# Designing a minibinder for a MutT-like protein

The target is a MutT-like protein from Sporomusaceae, and the sequence used here may be a single domain of it.

Target sequence: MHHNVSAGLLLYRLNTGRLELLLAHPGGPYFENKDDRYWGIPKGHLEIGETIVEGAVREFIEETGINPDLTYSIYLGSAPGKYKRILHIWAFEGNWDVSKPVQSNAFPLEWPPQSGQVRLFPEIDKIDFFSIAEANRKIEREQLVFINRLEKRLLGSNYQNQLELLPKIAHG

The site spans target loops at Y30 to Y38 and W111 to Q114, the stretch from K82 to R85, and a strand at F107 to E110. The acidic residues E59, E63 and E123 also line it. The binder is a helical protein of 79 residues.

Starting binder: MNEKSEEAIEMLEKVREDGDDDEEIIEMLEKLIEENDDVDEEAKTMLKNLKQFHESGSSRGVYKLMEELIEMLKEAFER

A model of the two together, with the target as the first chain:
């Protein structure tokens, strides 16, 4: 049973050695003035018959309009969320022009309150790239662990490369 | 902060950990708001929209509003 399982993709880029992460901002009038701690990794619930990674890909495309390339993706594991939910995240390297309009699914909301008017709002109204420091401020608290895991995976690779380089320098 | 406020905050945290029935959670939040007349009008409005989200079947909007309402209530009880 997968009704409490969610999955998502963390798009990152390395520009001149700087790690930046793509986060998404929730749409709708209740969130238009909310910023720090309100951004998140694009994610959603699994549908029946999907593998967890298939669900992550589908949700990412639906929420962002970006086609991911998972050829060298990094599985960042799972983390518990509120309301008995479990979130699984893969990271992949890529890039995107965030000046493009977000293509996101819409939801209905009676707005203004008690007006009887039902309006459609996008589920995600902005996406943007953030430095690690900014992402740690912007992201909702339950997802902070995935930033940390990605950093460790990528810094581990860089550290290993630095160790291999040191013996050559010492002999030269 | 008094004993009643501490119990309300504990109830709100229990909902986050144990709650898996949206209607029960919404009813509990409504009860807390009704029992505390000094709760912000924004919280009362947000509850109304949360109920409308739930009736429309939008699960993503429900949990985001639920979380925001819970935090707003916790802040009110901590004063």
């Amino acid at each position: 049973m997968h009704h409490n399982v969610s999955a998502g993709l963390l798009l990152y880029r390395l520009n001149t050695g700087r790690l930046e992460l793509l986060l998404a901002h929730p749409g709708g009038p209740y969130f238009e003035n909310k910023d720090d701690r309100y951004w998140g990794i694009p994610k959603g619930h699994l549908e029946i018959g999907e593998t967890i990674v298939e669900g992550a890909v589908r949700e990412f495309i639906e929420e962002t309009g970006i086609n991911p390339d998972l050829t060298y993706s990094i599985y960042l594991g799972s983390a518990p969320g509120k309301y008995k939910r479990i979130l699984h995240i893969w990271a992949f390297e890529g890039n995107w022009d965030v000046s493009k309009p977000v293509q996101s699914n819409a939801f209905p909301l009676e707005w203004p309150p008690q007006s009887g008017q039902v309006r459609l709002f996008p589920e995600i109204d902005k996406i943007d790239f953030f430095s690690i420091a900014e992402a740690n401020r912007k992201i909702e608290r339950e997802q902070l662990v995935f930033i940390n895991r990605l950093e460790k995976r990528l810094l581990g690779s860089n550290y290993q490369n630095q160790l291999e380089l040191l013996p050559k320098i010492a002999h030269g | 902060m008094n004993e009643k406020s501490e119990e309300a905050i504990e109830m709100l945290e229990k909902v986050r950990e144990d709650g898996d029935d949206d209607e029960e959670i919404i009813e509990m939040l409504e009860k807390l708001i009704e029992e505390n007349d000094d709760v912000d009008e924004e919280a009362k409005t947000m509850l109304k929209n949360l109920k409308q989200f739930h009736e429309s079947g939008s699960s993503r909007g429900v949990y985001k509003l639920m979380e925001e309402l819970i935090e707003m209530l916790k802040e009110a009880f901590e004063r």

All structures and binding effects described here are computed, not measured. Each trial is compared with the reference, the best design up to that point. Replacements are always in the binder.

## 1. Positions 48 and 67

With K to E at position 48 and E to R at position 67, the design scores below the reference and has no reliable pose. Binder K48 has no stable target contact, while E67 forms a salt bridge with target K82 and a hydrogen bond with Y83. Arginine may be repelled by that lysine, but the two replacements cannot be judged separately.

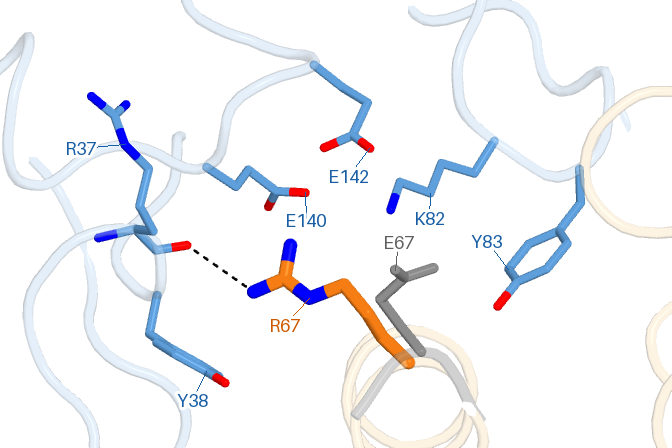
E to R at position 67 near target K82 and Y83, with the old side chain gray, the new one orange and target residues blue. Here and below, any dashes link polar atoms that lie close in one sampled model; only those that persist from model to model count as bonds in the text.

## 2. Position 15

V to A at position 15 is expected to hurt binding. The valine, in helix 1, only grazes target Y83, yet the variant cannot be placed with confidence. So small a contact hardly explains this; valine may instead support the binder's fold.

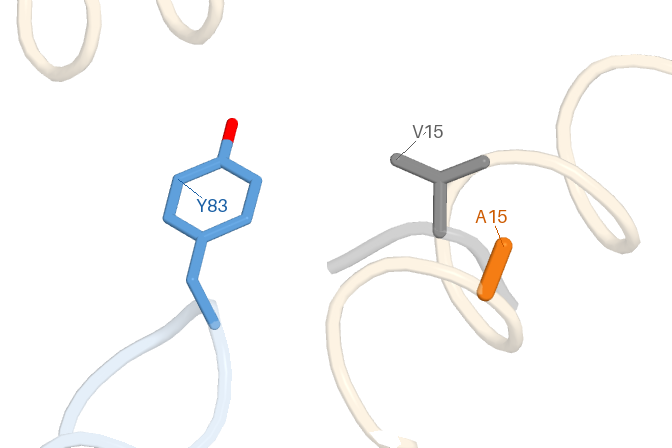
V to A at position 15 beside target Y83, with the variant overlaid on the earlier pose.

## 3. Position 48

K to L at position 48 leaves predicted binding essentially unchanged. Neither side chain holds a lasting contact from this spot on helix 3. Binder R60 loses its packing against target E123, at no evident cost.

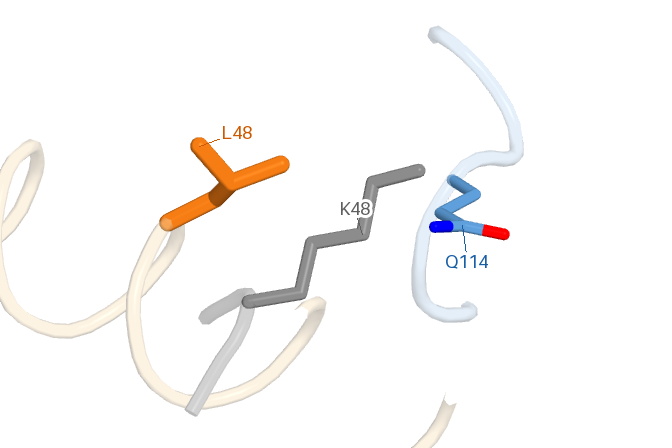
K to L at position 48, shown with target Q114.

## 4. Positions 48 and 49

Combining K to Y at position 48 with N to H at position 49 greatly improves predicted binding. Where lysine has no steady partner, tyrosine hydrogen-bonds to target E110 and rests against E110 and Q114. Histidine keeps the asparagine's hydrogen bond to target Y30 and its packing on Y30 and L109. It also reaches W111 and P113 and bonds to the E110 backbone. Binder T45 gains a backbone hydrogen bond to target Y30.

Both rings offer a flat surface with a polar edge, which plausibly suits this mixed patch, though their separate shares are unknown. The pair is carried forward in the new reference.

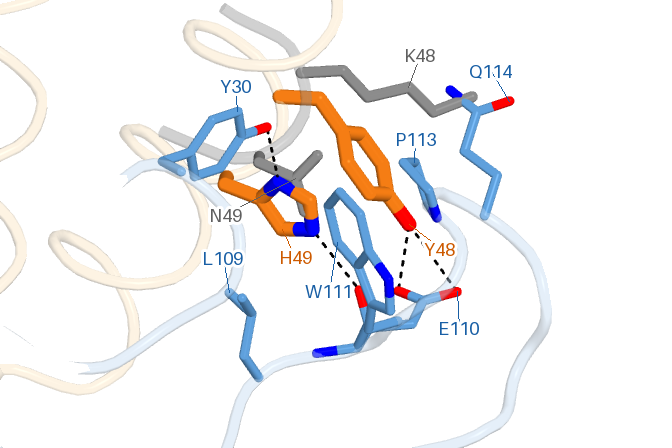
K to Y at position 48 and N to H at position 49, among target Y30 and L109 to Q114.

## 5. Position 16

R to I at position 16 scores far below the reference. The arginine lies against target K82 and Y83, despite sharing the lysine's charge, and makes a backbone hydrogen bond with Y83. Isoleucine keeps only the Y83 packing, and binder E67 also loses its hydrogen bond to that tyrosine. The shorter, branched side chain may fit this loop poorly.

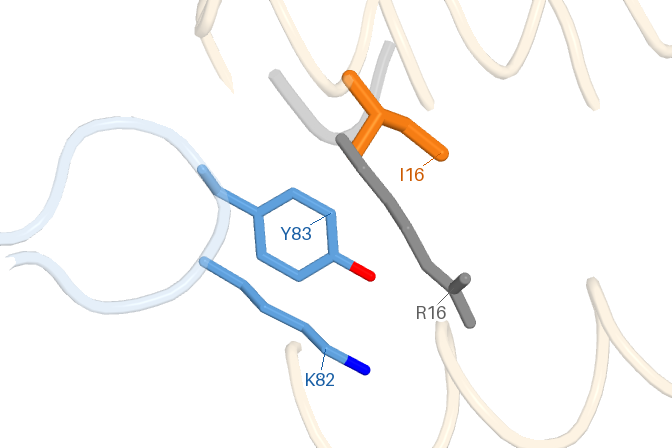
R to I at position 16 next to target K82 and Y83.

## 6. Position 20

Predicted binding holds level with D to T at position 20. In this binder loop, aspartate just brushes target K84, whereas threonine packs against it. The closer contact brings no clear benefit, and the aspartate stays.

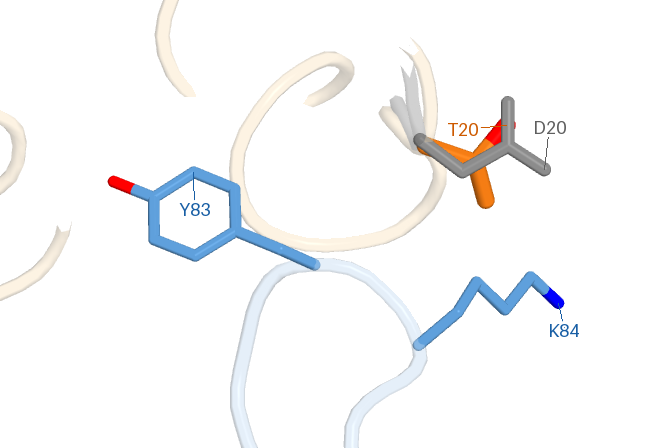
D to T at position 20 near target Y83 and K84.

## 7. Position 16

R to H at position 16 reduces predicted binding. Histidine preserves the packing on target K82 and Y83 and the backbone hydrogen bond, while binder K64 gains contact with target P26. The contacts do not explain the decline, but removing the like charge beside K82 is evidently not enough to help.

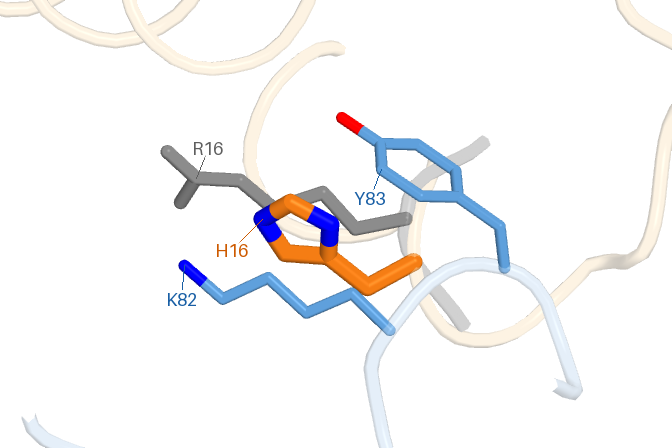
R to H at position 16 alongside target K82 and Y83.

## 8. Positions 46 and 68

Together, M to P at position 46 and E to A at position 68 are expected to hurt badly, and no dependable pose emerges. Binder M46 packs against target Y30, and proline there could disrupt helix 3. Alanine cannot reproduce the glutamate's salt bridge to target K34 or its hydrogen bond to Y38. Either replacement, or both, could be responsible.

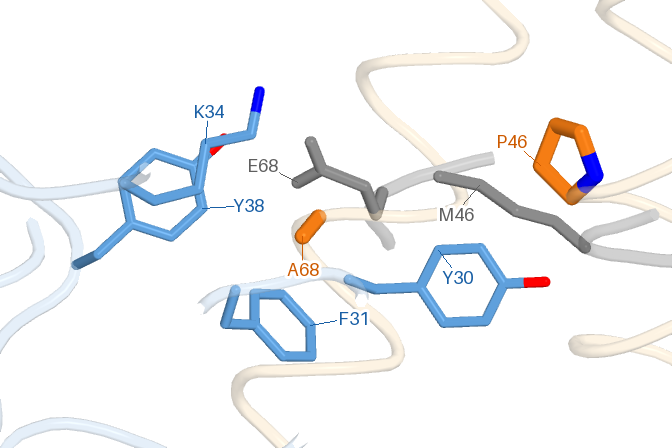
M to P at position 46 and E to A at position 68, overlaid on the earlier pose with target Y30, F31, K34 and Y38.

## 9. Position 61

G to Q at position 61 scores above the reference. Glycine makes no steady contact, while glutamine extends from helix 4 to lie against target F107 and hydrogen-bond with E123. Its aliphatic stem and amide tip appear well matched to an aromatic ring beside a carboxylate, and it may also steady the helix. Q61 joins the reference.

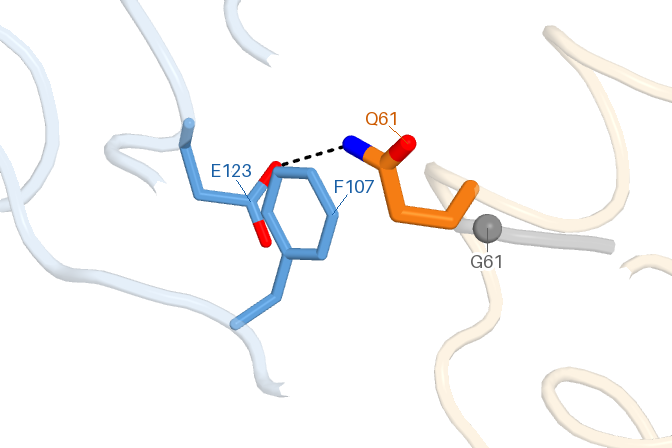
G to Q at position 61 with target F107 and E123.

## 10. Positions 52 and 60

Q to L at position 52 with R to Q at position 60 leaves predicted binding about the same. Leucine gives up a hydrogen bond to target E110 and scarcely reaches it. Glutamine at 60 loses the salt bridges to target E59, E63 and E123, but keeps the bond to the K43 backbone, packs on G44 and hydrogen-bonds to E63. Neutral hydrogen bonding may thus serve in this acidic patch. The reference keeps Q52 and R60.

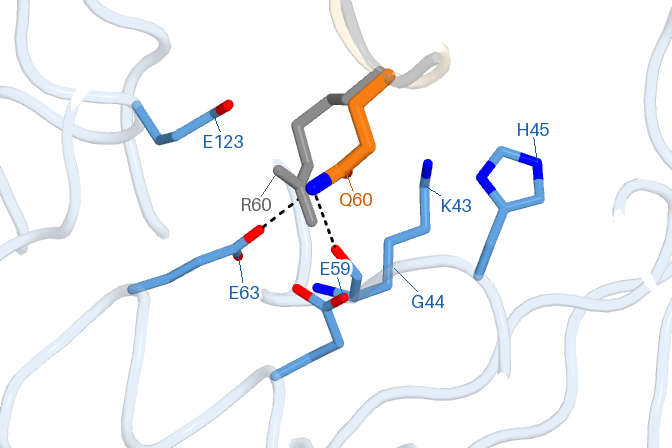
R to Q at position 60 among target K43, G44, H45, E59, E63 and E123.

## 11. Position 46

M to E at position 46 lowers predicted binding. Both side chains lie against target Y30, but a carboxylate is probably a poorer partner for the ring than nonpolar methionine. Binder R60 also loses its salt bridge to target E59 and its packing on E123.

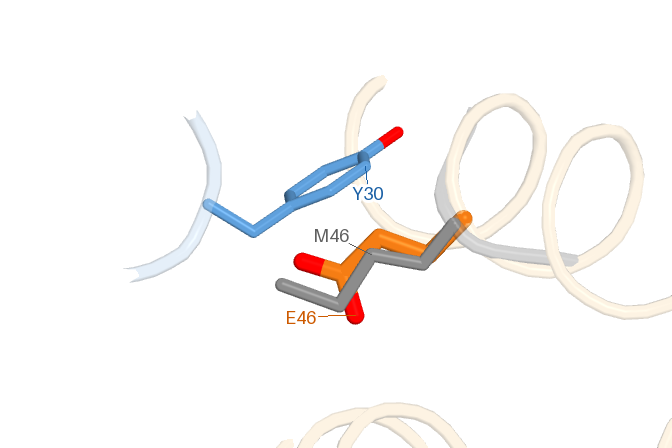
M to E at position 46 against target Y30.

## 12. Position 16

R to I at position 16, now with Q61 present, scores below the reference. Isoleucine again touches only target Y83. Binder E67 loses both its salt bridge to target K82 and its hydrogen bond to Y83, suggesting that position 16 influences how helix 4 meets this loop.

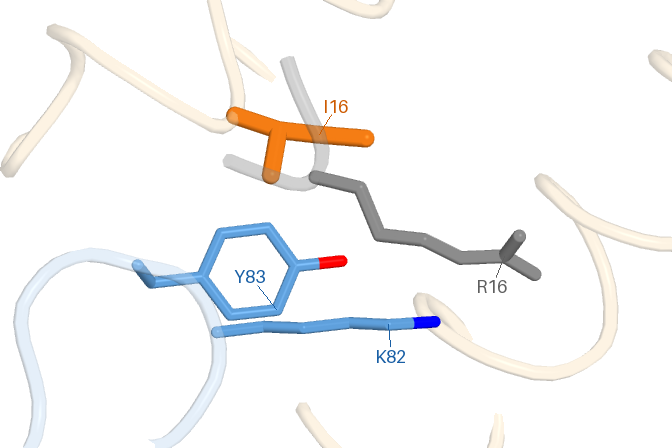
R to I at position 16 beside target K82 and Y83.

## 13. Positions 16 and 23

Pairing R to I at position 16 with E to S at position 23 is expected to hurt. Position 23, in helix 2, has no stable contact either way. Isoleucine retains the backbone bond to target Y83 this time, and binder D18 gains one to target K84. However, binder E67 again loses its polar links to target K82 and Y83, and binder D20 stops packing on K84. The earlier trials make isoleucine the likelier cause.

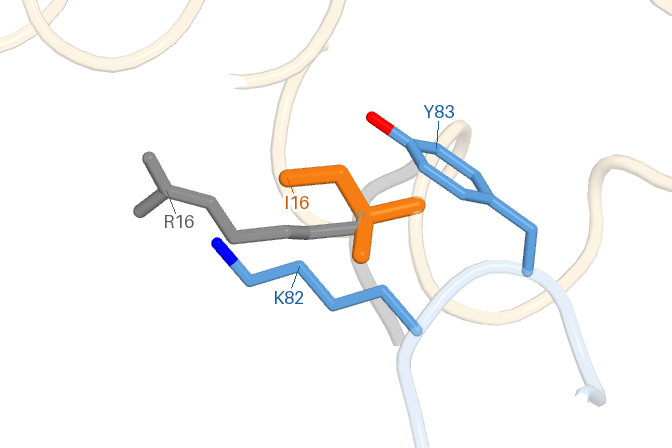
R to I at position 16, shown with target K82 and Y83.

## 14. Positions 49 and 52

The design with H to L at position 49 and Q to M at position 52 scores level with the reference. Leucine loses the histidine's hydrogen bonds and packs on target P29, L109 and W111. Methionine trades a hydrogen bond to target E110 for contact with L109, while binder Y48 shifts its bond to the E110 backbone and touches W111. Nonpolar packing seems to offset the lost polar contacts. Neither replacement is kept.

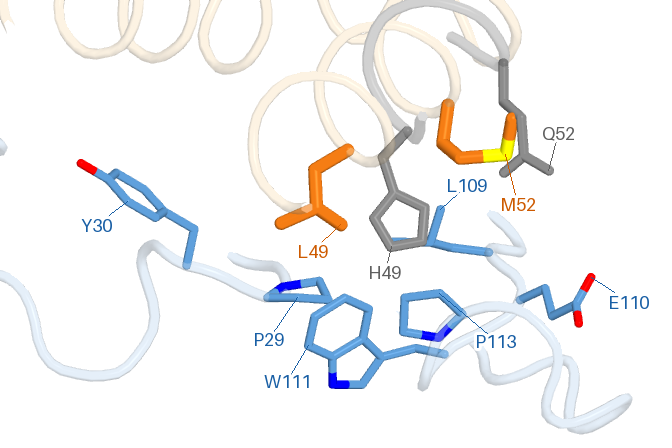
H to L at position 49 and Q to M at position 52, near target P29, Y30, L109, E110, W111 and P113.

## 15. Positions 45 and 67

T to D at position 45 with E to D at position 67 improves predicted binding. Binder D45 keeps the backbone hydrogen bond to target Y30 and the contact with P113. The shorter acid at 67 still pairs with target K82 and bonds to Y83. Elsewhere, binder E42 gains packing on target Y30 and binder R60 loses packing on E123. Such similar contacts leave the gain unexplained, and neither replacement can be credited alone. Both enter the reference.

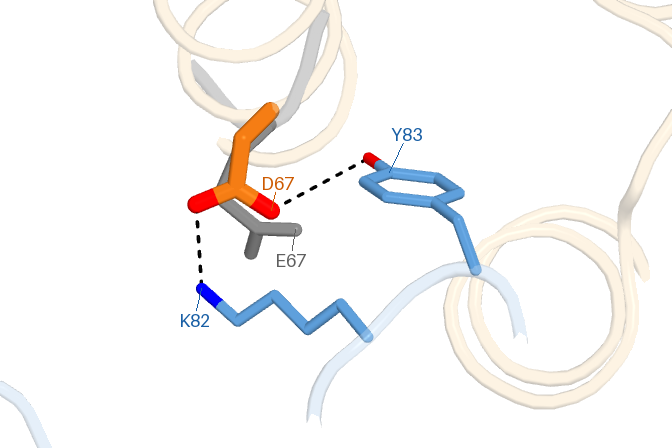
E to D at position 67 with target K82 and Y83.

## 16. Positions 45 and 67

D to A at position 45 plus D to T at position 67 is expected to make little difference. Alanine keeps the aspartate's contacts and adds packing on target Y30. Threonine loses the salt bridge but still touches target K82 and hydrogen-bonds to Y83, while binder E17 gains backbone bonds with target Y83 and K84. The charges appear dispensable in this combination, though the reference retains both aspartates.

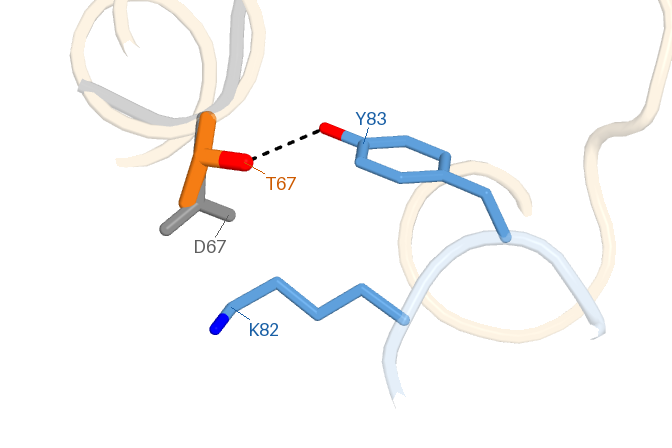
D to T at position 67 next to target K82 and Y83.

## 17. Positions 17 and 48

Predicted binding is about unchanged by E to D at position 17 with Y to W at position 48. The glutamate barely meets the target, whereas aspartate makes a backbone bond with target K84. Tryptophan covers target E110, P113 and Q114 as tyrosine does, but hydrogen bonds to E110 from both 48 and binder Q52 disappear. Ring packing may matter more here than those bonds. The reference stands.

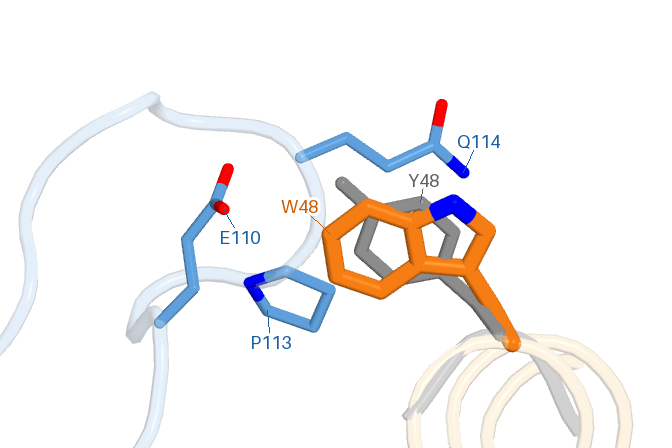
Y to W at position 48 against target E110, P113 and Q114.

## 18. Positions 17 and 67

E to K at position 17 with D to G at position 67 scores about the same as the reference. Lysine gains a backbone bond with target K84. Glycine loses the contact with target K82 and holds only a backbone bond to Y83, and packing on target Y83 and F31 thins. New salt bridges, from binder R16 to target E142 and binder D22 to target R85, may compensate. The pair is not adopted.

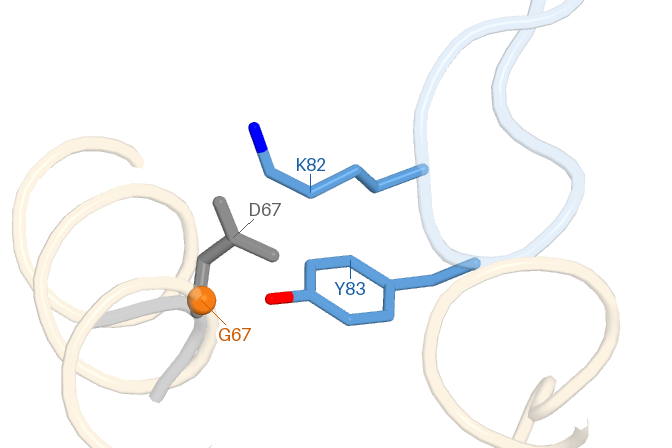
D to G at position 67 beside target K82 and Y83.

## The final design

The best design is the reference from trial 15, carrying D45, Y48, H49, Q61 and D67. It scores far above the starting binder, and its interface is predicted with confidence.

Final binder: MNEKSEEAIEMLEKVREDGDDDEEIIEMLEKLIEENDDVDEEAKDMLYHLKQFHESGSSRQVYKLMDELIEMLKEAFER

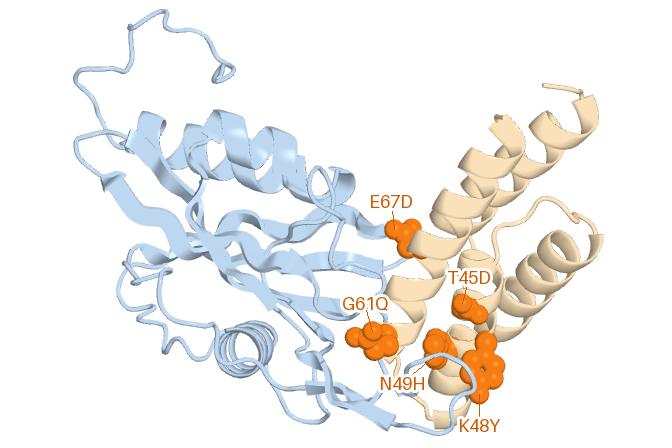
The final complex, with the target pale blue, the binder pale orange and side chains that differ from the start as orange spheres.

## What the target wants

On helix 3, the predictions favor an aromatic ring at 48 against target E110, P113 and Q114, together with histidine at 49 near Y30, L109 and W111. Leucine at 49 is comparable when paired with M52. Target Y30 prefers methionine to glutamate at 46.

On helix 4, they favor glutamine at 61, spanning target F107 and E123. Position 60 meets the acidic patch with arginine or, alongside L52, glutamine. Aspartates at 45 and 67 help as a pair, although small neutral residues are tolerated in the combinations tried. Binder F53, Y63, L65, M66 and I70 pack on the target's aromatic residues, but their importance is untested.

On helix 1, the predictions favor keeping V15 and R16 beside target Y83. They argue against alanine at 15, isoleucine or histidine at 16, and the pairs E48 with R67 and P46 with A68.